Researcher: The target is a flagellar basal-body/hook protein C-terminal domain-containing protein from Alphaproteobacteria, possibly just one domain of it: MAIDGLSNGLSGALAATNRFAVSANNTANVLSQGIDPQDQEAARNDPTGQTEVPGFQPLQAVDQNLADGGVRSTTRPIEPSSIPFLQGAGEEIGFQPNVDLAGEAVQQITSQRQFEANLRTVQTGLQLSRSLLDINS

The starting design is a 70-residue minibinder: SSKTREELIAEVSEVIRATKEIGRQNEANPKPPRPGSPISREEWEAMVRYYKDFFESAIAELKEIRAMLQ

In silico complex, binder last:
């Protein structure tokens, strides 16, 4: 395996770790307070830009293939950020984070599998490279 | 595009550092269940612990890769 291929495997492993973490964080916060759209609008209308928005913002991971064959992972807000629900015996509107638990579970499983596959590829490539380079030194 | 053994060690070390930071942030971000939640605090803590275990295992595996380079 070319040494550049090992670097691609490492970048893929890191990207898979980020995807797992983003999904795990969404799942762990599914029962947290969701963002109130009125608070979002207030923050958008604040000319100082200093208004914080209470509540959990769910995120989705976005992977991009790089020209060199590596991967970069970033995040993007899930929109809408929350889903309204009735609470207080149907008397109040609350907000829960917009998290799809089934989708997050799949994302976590596939991310774990991708992490392990990338590391296994790196491990195998190192073992083969060591055998080819150091057989009779 | 050839890399030296030292460059690969540095790259793996950076991936380990980044993975530790991701795990630290993941551990710090979860909020406890809101009142009226159908899951117990114990169940929530078990889920957070499961995610922490994933990052610890990932870091250990990356350290094994680095050891193979040394």
């Amino acid at each position: 395996m070319a040494i550049d291929g090992l670097s691609n495997g490492l970048s893929g492993a890191l990207a898979a770790t980020n995807r797992f973490a983003v999904s795990a964080n969404n799942t762990a916060n599914v029962l947290s307070q969701g963002i109130d759209p009125q608070d979002q609008e207030a923050a958008r209308n604040d000319p100082t830009g200093q208004t914080e928005v209470p509540g959990f913002q769910p995120l989705q991971a976005v992977d991009q293939n790089l020209a060199d064959g590596g991967v970069r992972s970033t995040t993007r807000p899930i929109e809408p950020s929350s889903i309204p629900f009735l609470q207080g015996a149907g008397e109040e509107i609350g907000f829960q984070p917009n998290v799809d638990l089934a989708g997050e579970a799949v994302q976590q499983i596939t991310s774990q599998r991708q992490f392990e596959a990338n590391l296994r590829t790196v491990q195998t490539g190192l073992q083969l490279s060591r055998s080819l380079l150091d057989i009779n030194s | 595009s050839s890399k030296t053994r030292e460059e690969l060690i540095a790259e793996v070390s950076e991936v380990i550092r980044a993975t530790k930071e991701i795990g630290r942030q993941n551990e710090a971000n979860p909020k406890p269940p809101r009142p009226g939640s159908p899951i117990s605090r114990e169940e929530w803590e078990a889920m957070v612990r499961y995610y922490k275990d994933f990052f610890e295992s990932a870091i250990a595996e990356l350290k094994e890769i680095r050891a193979m380079l040394q």

What is the site like?

Modeller: It is mostly helical. The binder's first helix follows the target from I3 to A21, its loop meets target N29 and L31, and its second helix runs from target A28 and F20 across F115 to L126. The structures and every change in binding are computed, not measured. Each round modifies the template, meaning the best design so far.

Researcher: What does F54T+F55Y do in the second helix?

Modeller: The predicted binding is essentially unchanged, so the template stays. T54 still touches target F20 but no longer reaches Q112, while Y55 fits against target T17, F20 and A21 as phenylalanine does. Keeping that ring may help preserve the fit.

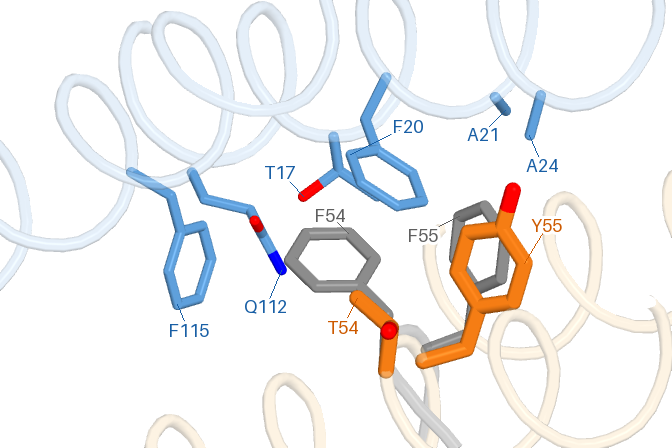
F54T+F55Y near target T17, F20, A21 and Q112, with old side chains gray, new ones orange and target residues blue. Only one of the repeated predictions is pictured each time, with dashes for its possible hydrogen bonds; a bond that most other predictions lack is treated as absent in the text.

Researcher: And V12W+L62V, one swap in each helix?

Modeller: That brings a large predicted loss. In the template, V12 rests against target L10, and L62 grazes target L10, F115 and L119. The variant cannot be placed reliably, so its contacts are unknown. Tryptophan may be too bulky here, but shortening L62 could also contribute.

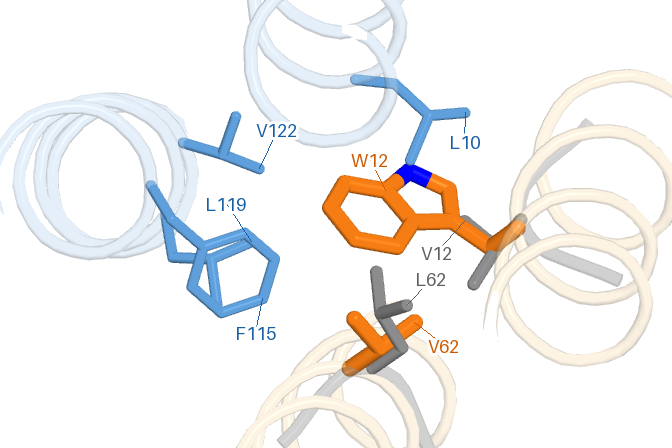
V12W+L62V near target L10, F115 and L119.

Researcher: What about R34Q+I65Q?

Modeller: The pair gives a large predicted loss. Loop residue R34 lies against target L31 and hydrogen-bonds to its backbone, whereas Q34 makes no lasting contact. In the second helix, I65 covers target V122 and Q123, while Q65 meets Q123 and L126. Losing a loop anchor and putting a polar group by a hydrophobic patch could both be costly.

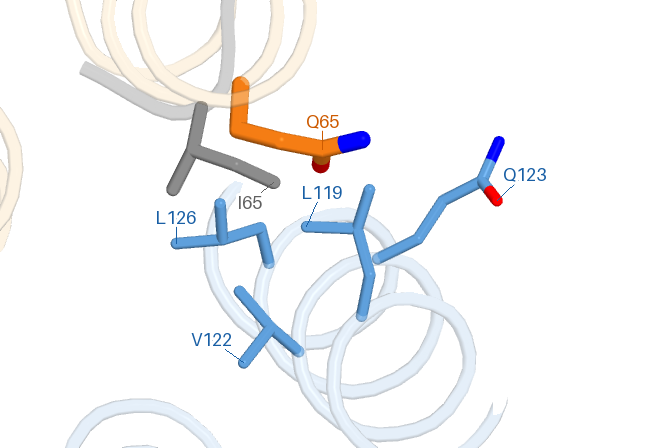
I65Q near target V122, Q123 and L126.

Researcher: How does S1D+E11A fare?

Modeller: It makes no appreciable difference to the prediction. Residue 1 only skims the target in either form. E11 hydrogen-bonds to target S7 and leans on L10, while A11 just brushes L10. The bond from binder K3 to target S7 also goes, suggesting these polar links are dispensable.

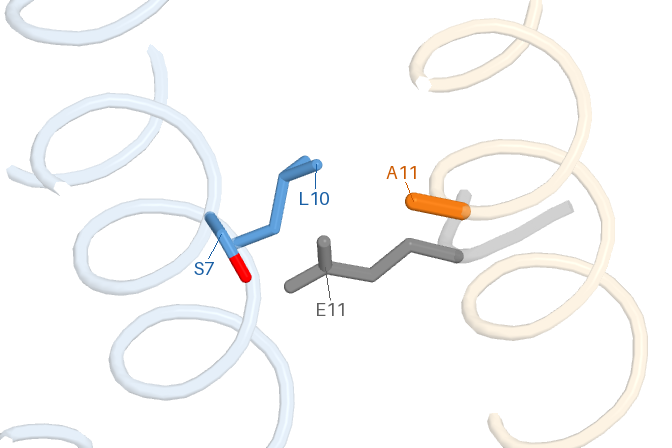
E11A near target S7 and L10.

Researcher: What happens with K3L+I22L?

Modeller: The prediction stays level. L3 lacks the lysine's hydrogen bond to target S7. L22 keeps isoleucine's contacts with target T17 and N18 and adds A21, though binder N26 loses its bond to that alanine's backbone. Either hydrophobic shape seems to fit position 22.

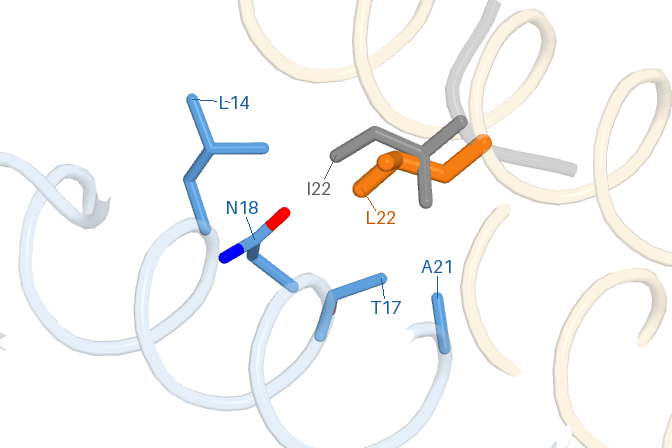
I22L near target T17, N18 and A21.

Researcher: And Y51H, in the second helix?

Modeller: It yields a predicted gain and becomes the template. Tyrosine lies against target F20, A24, A28 and Q108. Histidine lets go of A28, keeps F20 and A24, and hydrogen-bonds to Q108. Its smaller ring, with nitrogens able to pair with a glutamine amide, plausibly suits this partly polar spot. Binder F54 also gains contact with target T17, and L62 with target F115.

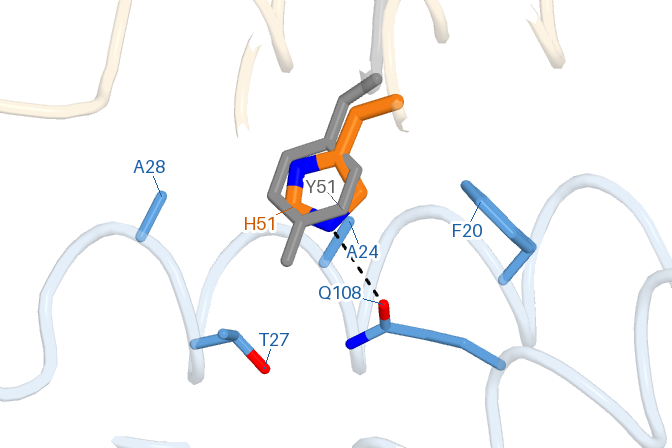
Y51H near target F20, A24, A28 and Q108.

Researcher: What does L8R do to that template?

Modeller: No real change is predicted. L8 touches target I3, and R8 keeps that contact, reaches L6 and hydrogen-bonds to the I3 backbone. Arginine's long stem can stand in for leucine, but binder E11 loosens against target S7 and L10, perhaps offsetting the additions.

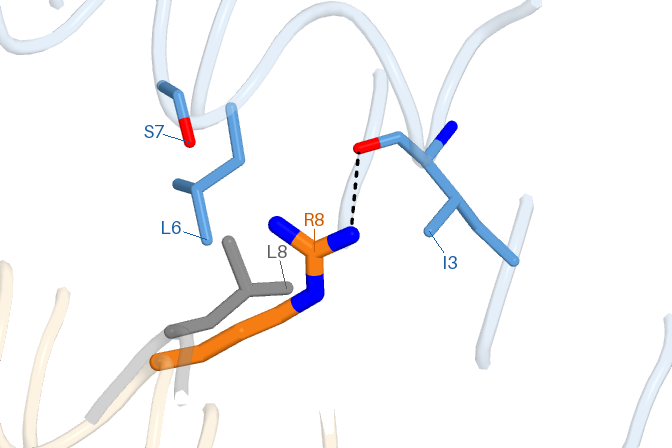
L8R near target I3, L6 and S7.

Researcher: How about T19I+N26F in the first helix?

Modeller: The result is a predicted loss. I19 settles against target T17, which threonine only grazes. F26 trades asparagine's hydrogen bond to the target A21 backbone for contact with A24, and binder P30 comes away from target A28. The added hydrophobic contact apparently fails to compensate.

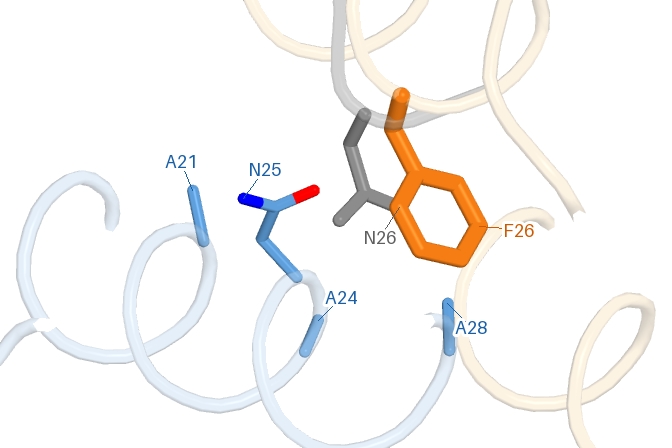
N26F near target A21, A24 and A28.

Researcher: And N26F alone?

Modeller: That is also a predicted loss, so T19I isn't needed for the decline. The ring again meets target A24 and cannot replace the bond to A21. In these surroundings, that looks like a poor exchange.

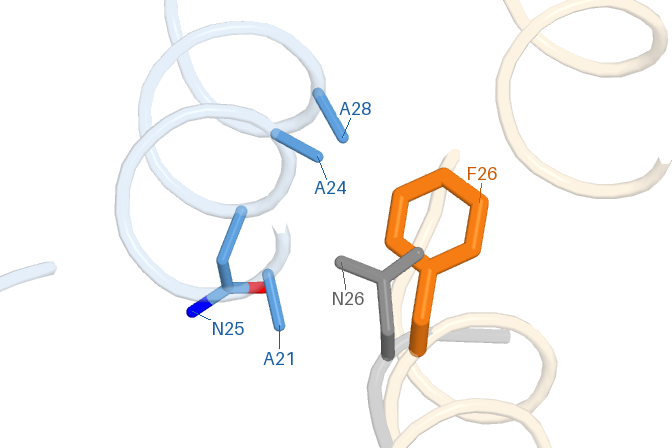
N26F near target A21, A24, N25 and A28.

Researcher: What comes of P33A in the loop?

Modeller: The prediction holds steady. Proline and alanine both just brush target L31, and although binder I39 slips off that leucine, this proline seems to contribute little.

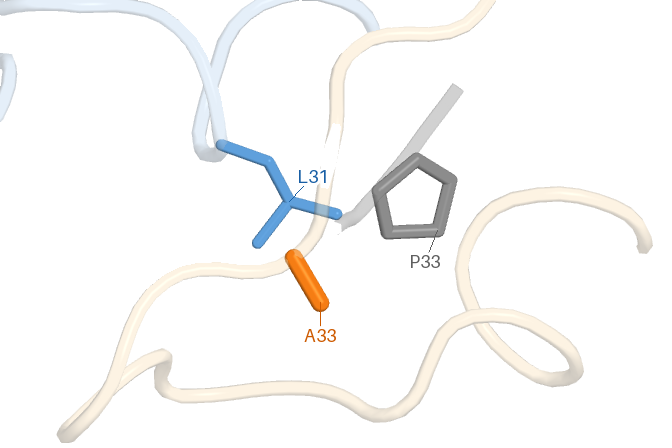
P33A near target L31.

Researcher: What about H51Y+I65V?

Modeller: Together they produce a predicted loss. Tyrosine still touches target Q108 but lacks histidine's hydrogen bond. The shorter V65 keeps target Q123 and exchanges V122 for L119. The reversal at 51 could account for the result, leaving valine's own effect uncertain.

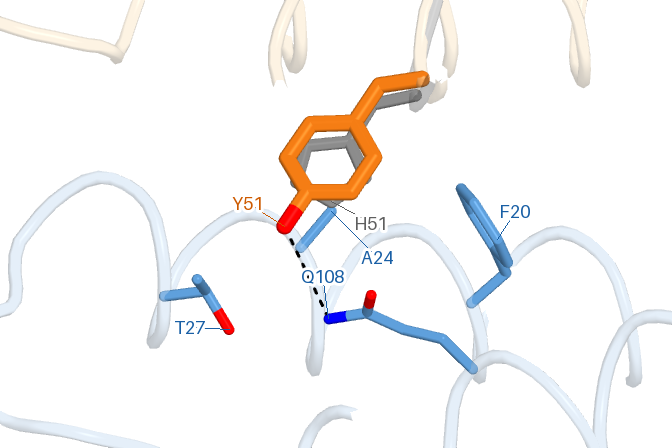
H51Y near target F20, A24 and Q108.

Researcher: And V12T?

Modeller: Predicted binding is about the same. Threonine has valine's shape with a hydroxyl replacing a methyl, and its contact with target L10 is fainter. A small side chain apparently suffices, even a somewhat polar one.

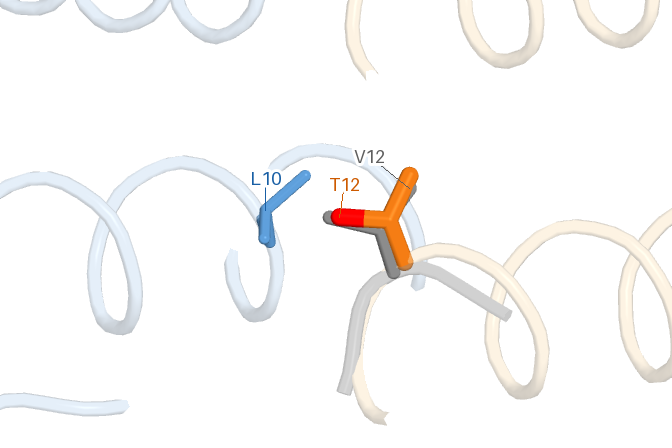
V12T near target L10.

Researcher: How does F55S+M68D turn out?

Modeller: There is no clear predicted gain or loss, and the template stays. S55 abandons the ring's contacts with target T17, F20 and A21. M68 lies along target Q123, L126 and Q127 and has a backbone hydrogen bond to R130, whereas D68 forms a salt bridge with R130. That charge pairing may offset the missing ring, but the whole binder shifts, which blurs each swap's effect.

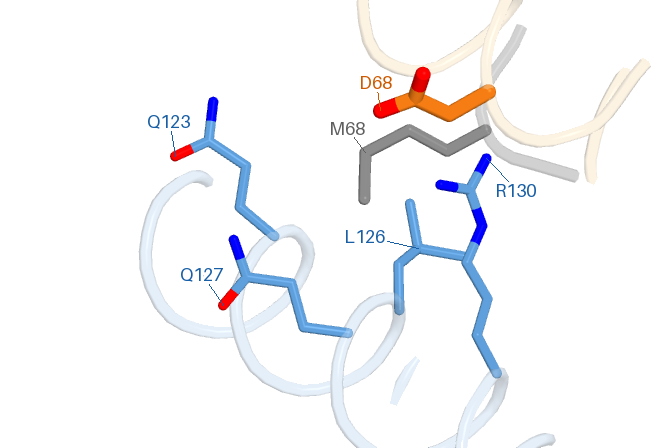
M68D near target Q123, L126, Q127 and R130.

Researcher: What does V12R+Y50R do?

Modeller: A large loss is predicted. R12 hardly engages target L10, a hydrophobic partner with nothing to offer its charge. Y50 touches target F20 and hydrogen-bonds to Q112, while R50 gives up both for a bond to Q108. Either swap could be responsible, though the result fits a preference for small residues at 12.

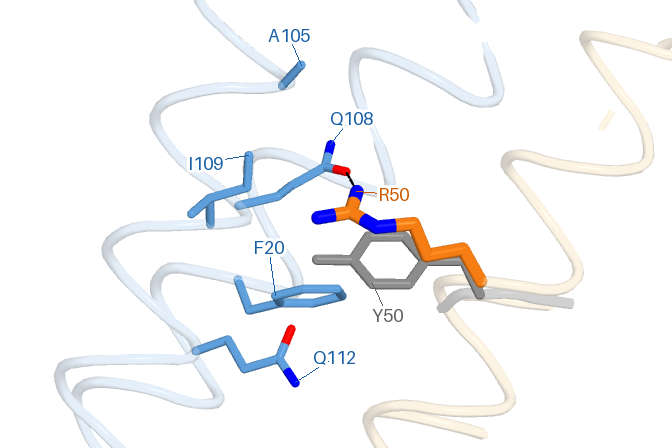
Y50R near target F20, Q108 and Q112.

Researcher: And E11Q?

Modeller: It is neutral in the prediction. Glutamine preserves glutamate's contacts with target S7 and L10 and adds a bond to the S7 backbone, while binder K3 loses its bond to that serine. Position 11 doesn't appear to need a charge.

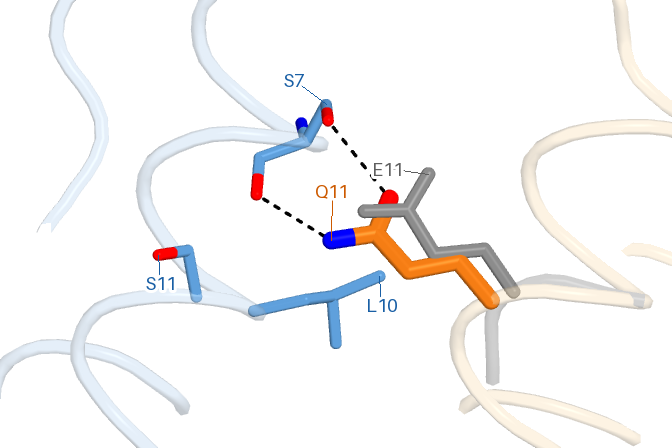
E11Q near target S7 and L10.

Researcher: What about N26F+P30A?

Modeller: This pair gives a predicted gain and becomes the template. F26 again forfeits the bond to target A21, but now spreads across A24, N25 and A28. P30 rests on target A28, whereas A30 only skims that area. Binder N29 and R34 gain backbone hydrogen bonds to target N29 and L31 respectively, although binder Y50 loses its hold on target F20 and Q112.

Since N26F alone is a predicted loss on the same template, P30A makes the difference here. Removing the rigid proline may let the ring and loop settle together, but the effect of P30A by itself is unknown.

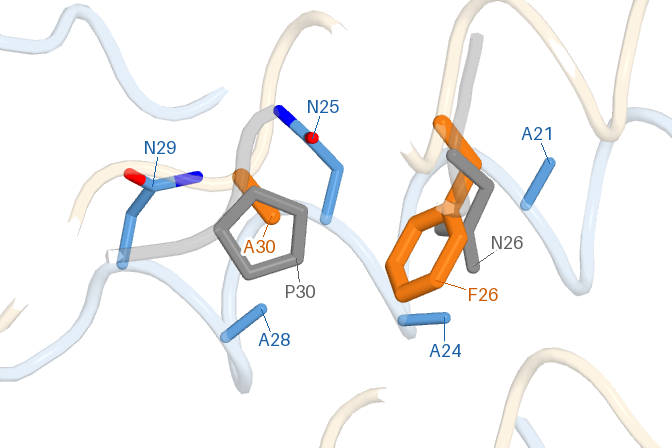
N26F+P30A near target A24, N25, A28 and N29.

Researcher: How does M47D+F55Y do on this template?

Modeller: It suffers a large predicted loss. M47 covers target T27 and A28, which D47 scarcely reaches, and several loop contacts disappear. Y55 retains target T17, F20 and A21. Because F55Y was tolerated alongside F54T on the starting design, the likelier cause is a short, charged aspartate replacing a hydrophobic contact, though that is not isolated.

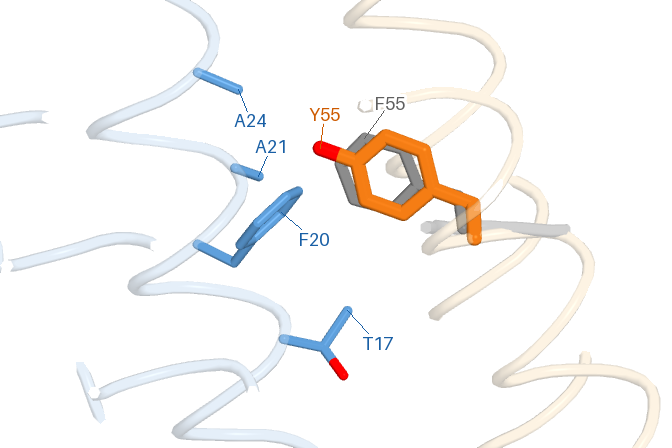
F55Y near target T17, F20 and A21.

Researcher: And F26N+H51Y?

Modeller: Reversing both gives a predicted loss. N26 only grazes target A21, A24 and N25, without recovering its original hydrogen bond. Y51 lacks histidine's bond to target Q108 and its contact with T27. Binder K31 and R34 also lose backbone bonds to the target. This fits F26 and H51 helping when A30 is present, without separating their shares.

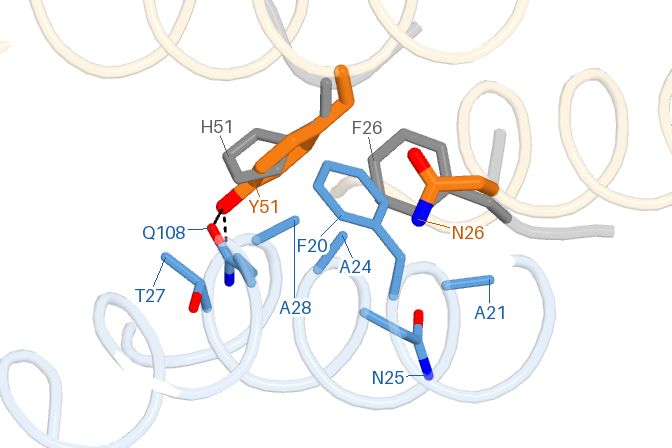
F26N+H51Y near target A24, N25, T27 and Q108.

Researcher: Which design comes out best overall?

Modeller: The one carrying N26F+P30A+Y51H, with a confidently modelled interface and a large predicted gain over the start.

Its sequence is: SSKTREELIAEVSEVIRATKEIGRQFEANAKPPRPGSPISREEWEAMVRYHKDFFESAIAELKEIRAMLQ

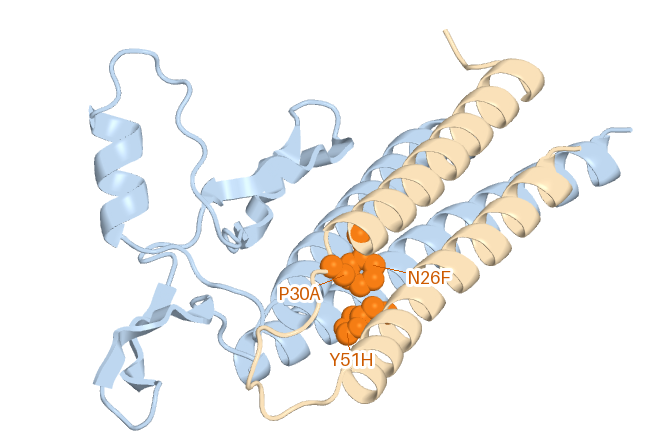
The final complex, with the target pale blue, the binder pale orange and side chains that differ from the start as orange spheres.

Researcher: So what does this target want from a binder?

Modeller: The predictions favor hydrophobic cover along its helices, with well-placed hydrogen bonds. At binder 51, they favor histidine, which sits by target F20 and A24 and bonds to Q108. At 26, they favor phenylalanine over target A24, N25 and A28, provided alanine replaces proline at 30.

The best model also has binder R34 reaching target L31, S32, F85 and Q96, M47 over target T27 and A28, and I65 against target V122 and Q123. The predictions favor keeping these, although the evidence comes from paired swaps. Binder F54 and F55 cover the area around target F20, yet each can be replaced in certain combinations. Positions 3, 8, 11 and 33 look tolerant, and extra hydrogen bonds at 8 or 11 bring no predicted gain.

Position 12, facing target L10, appears to suit a small side chain. The changes to avoid, each part of a large predicted loss, are tryptophan or arginine there, glutamine at 34 or 65, aspartate at 47, arginine at 50 and valine at 62.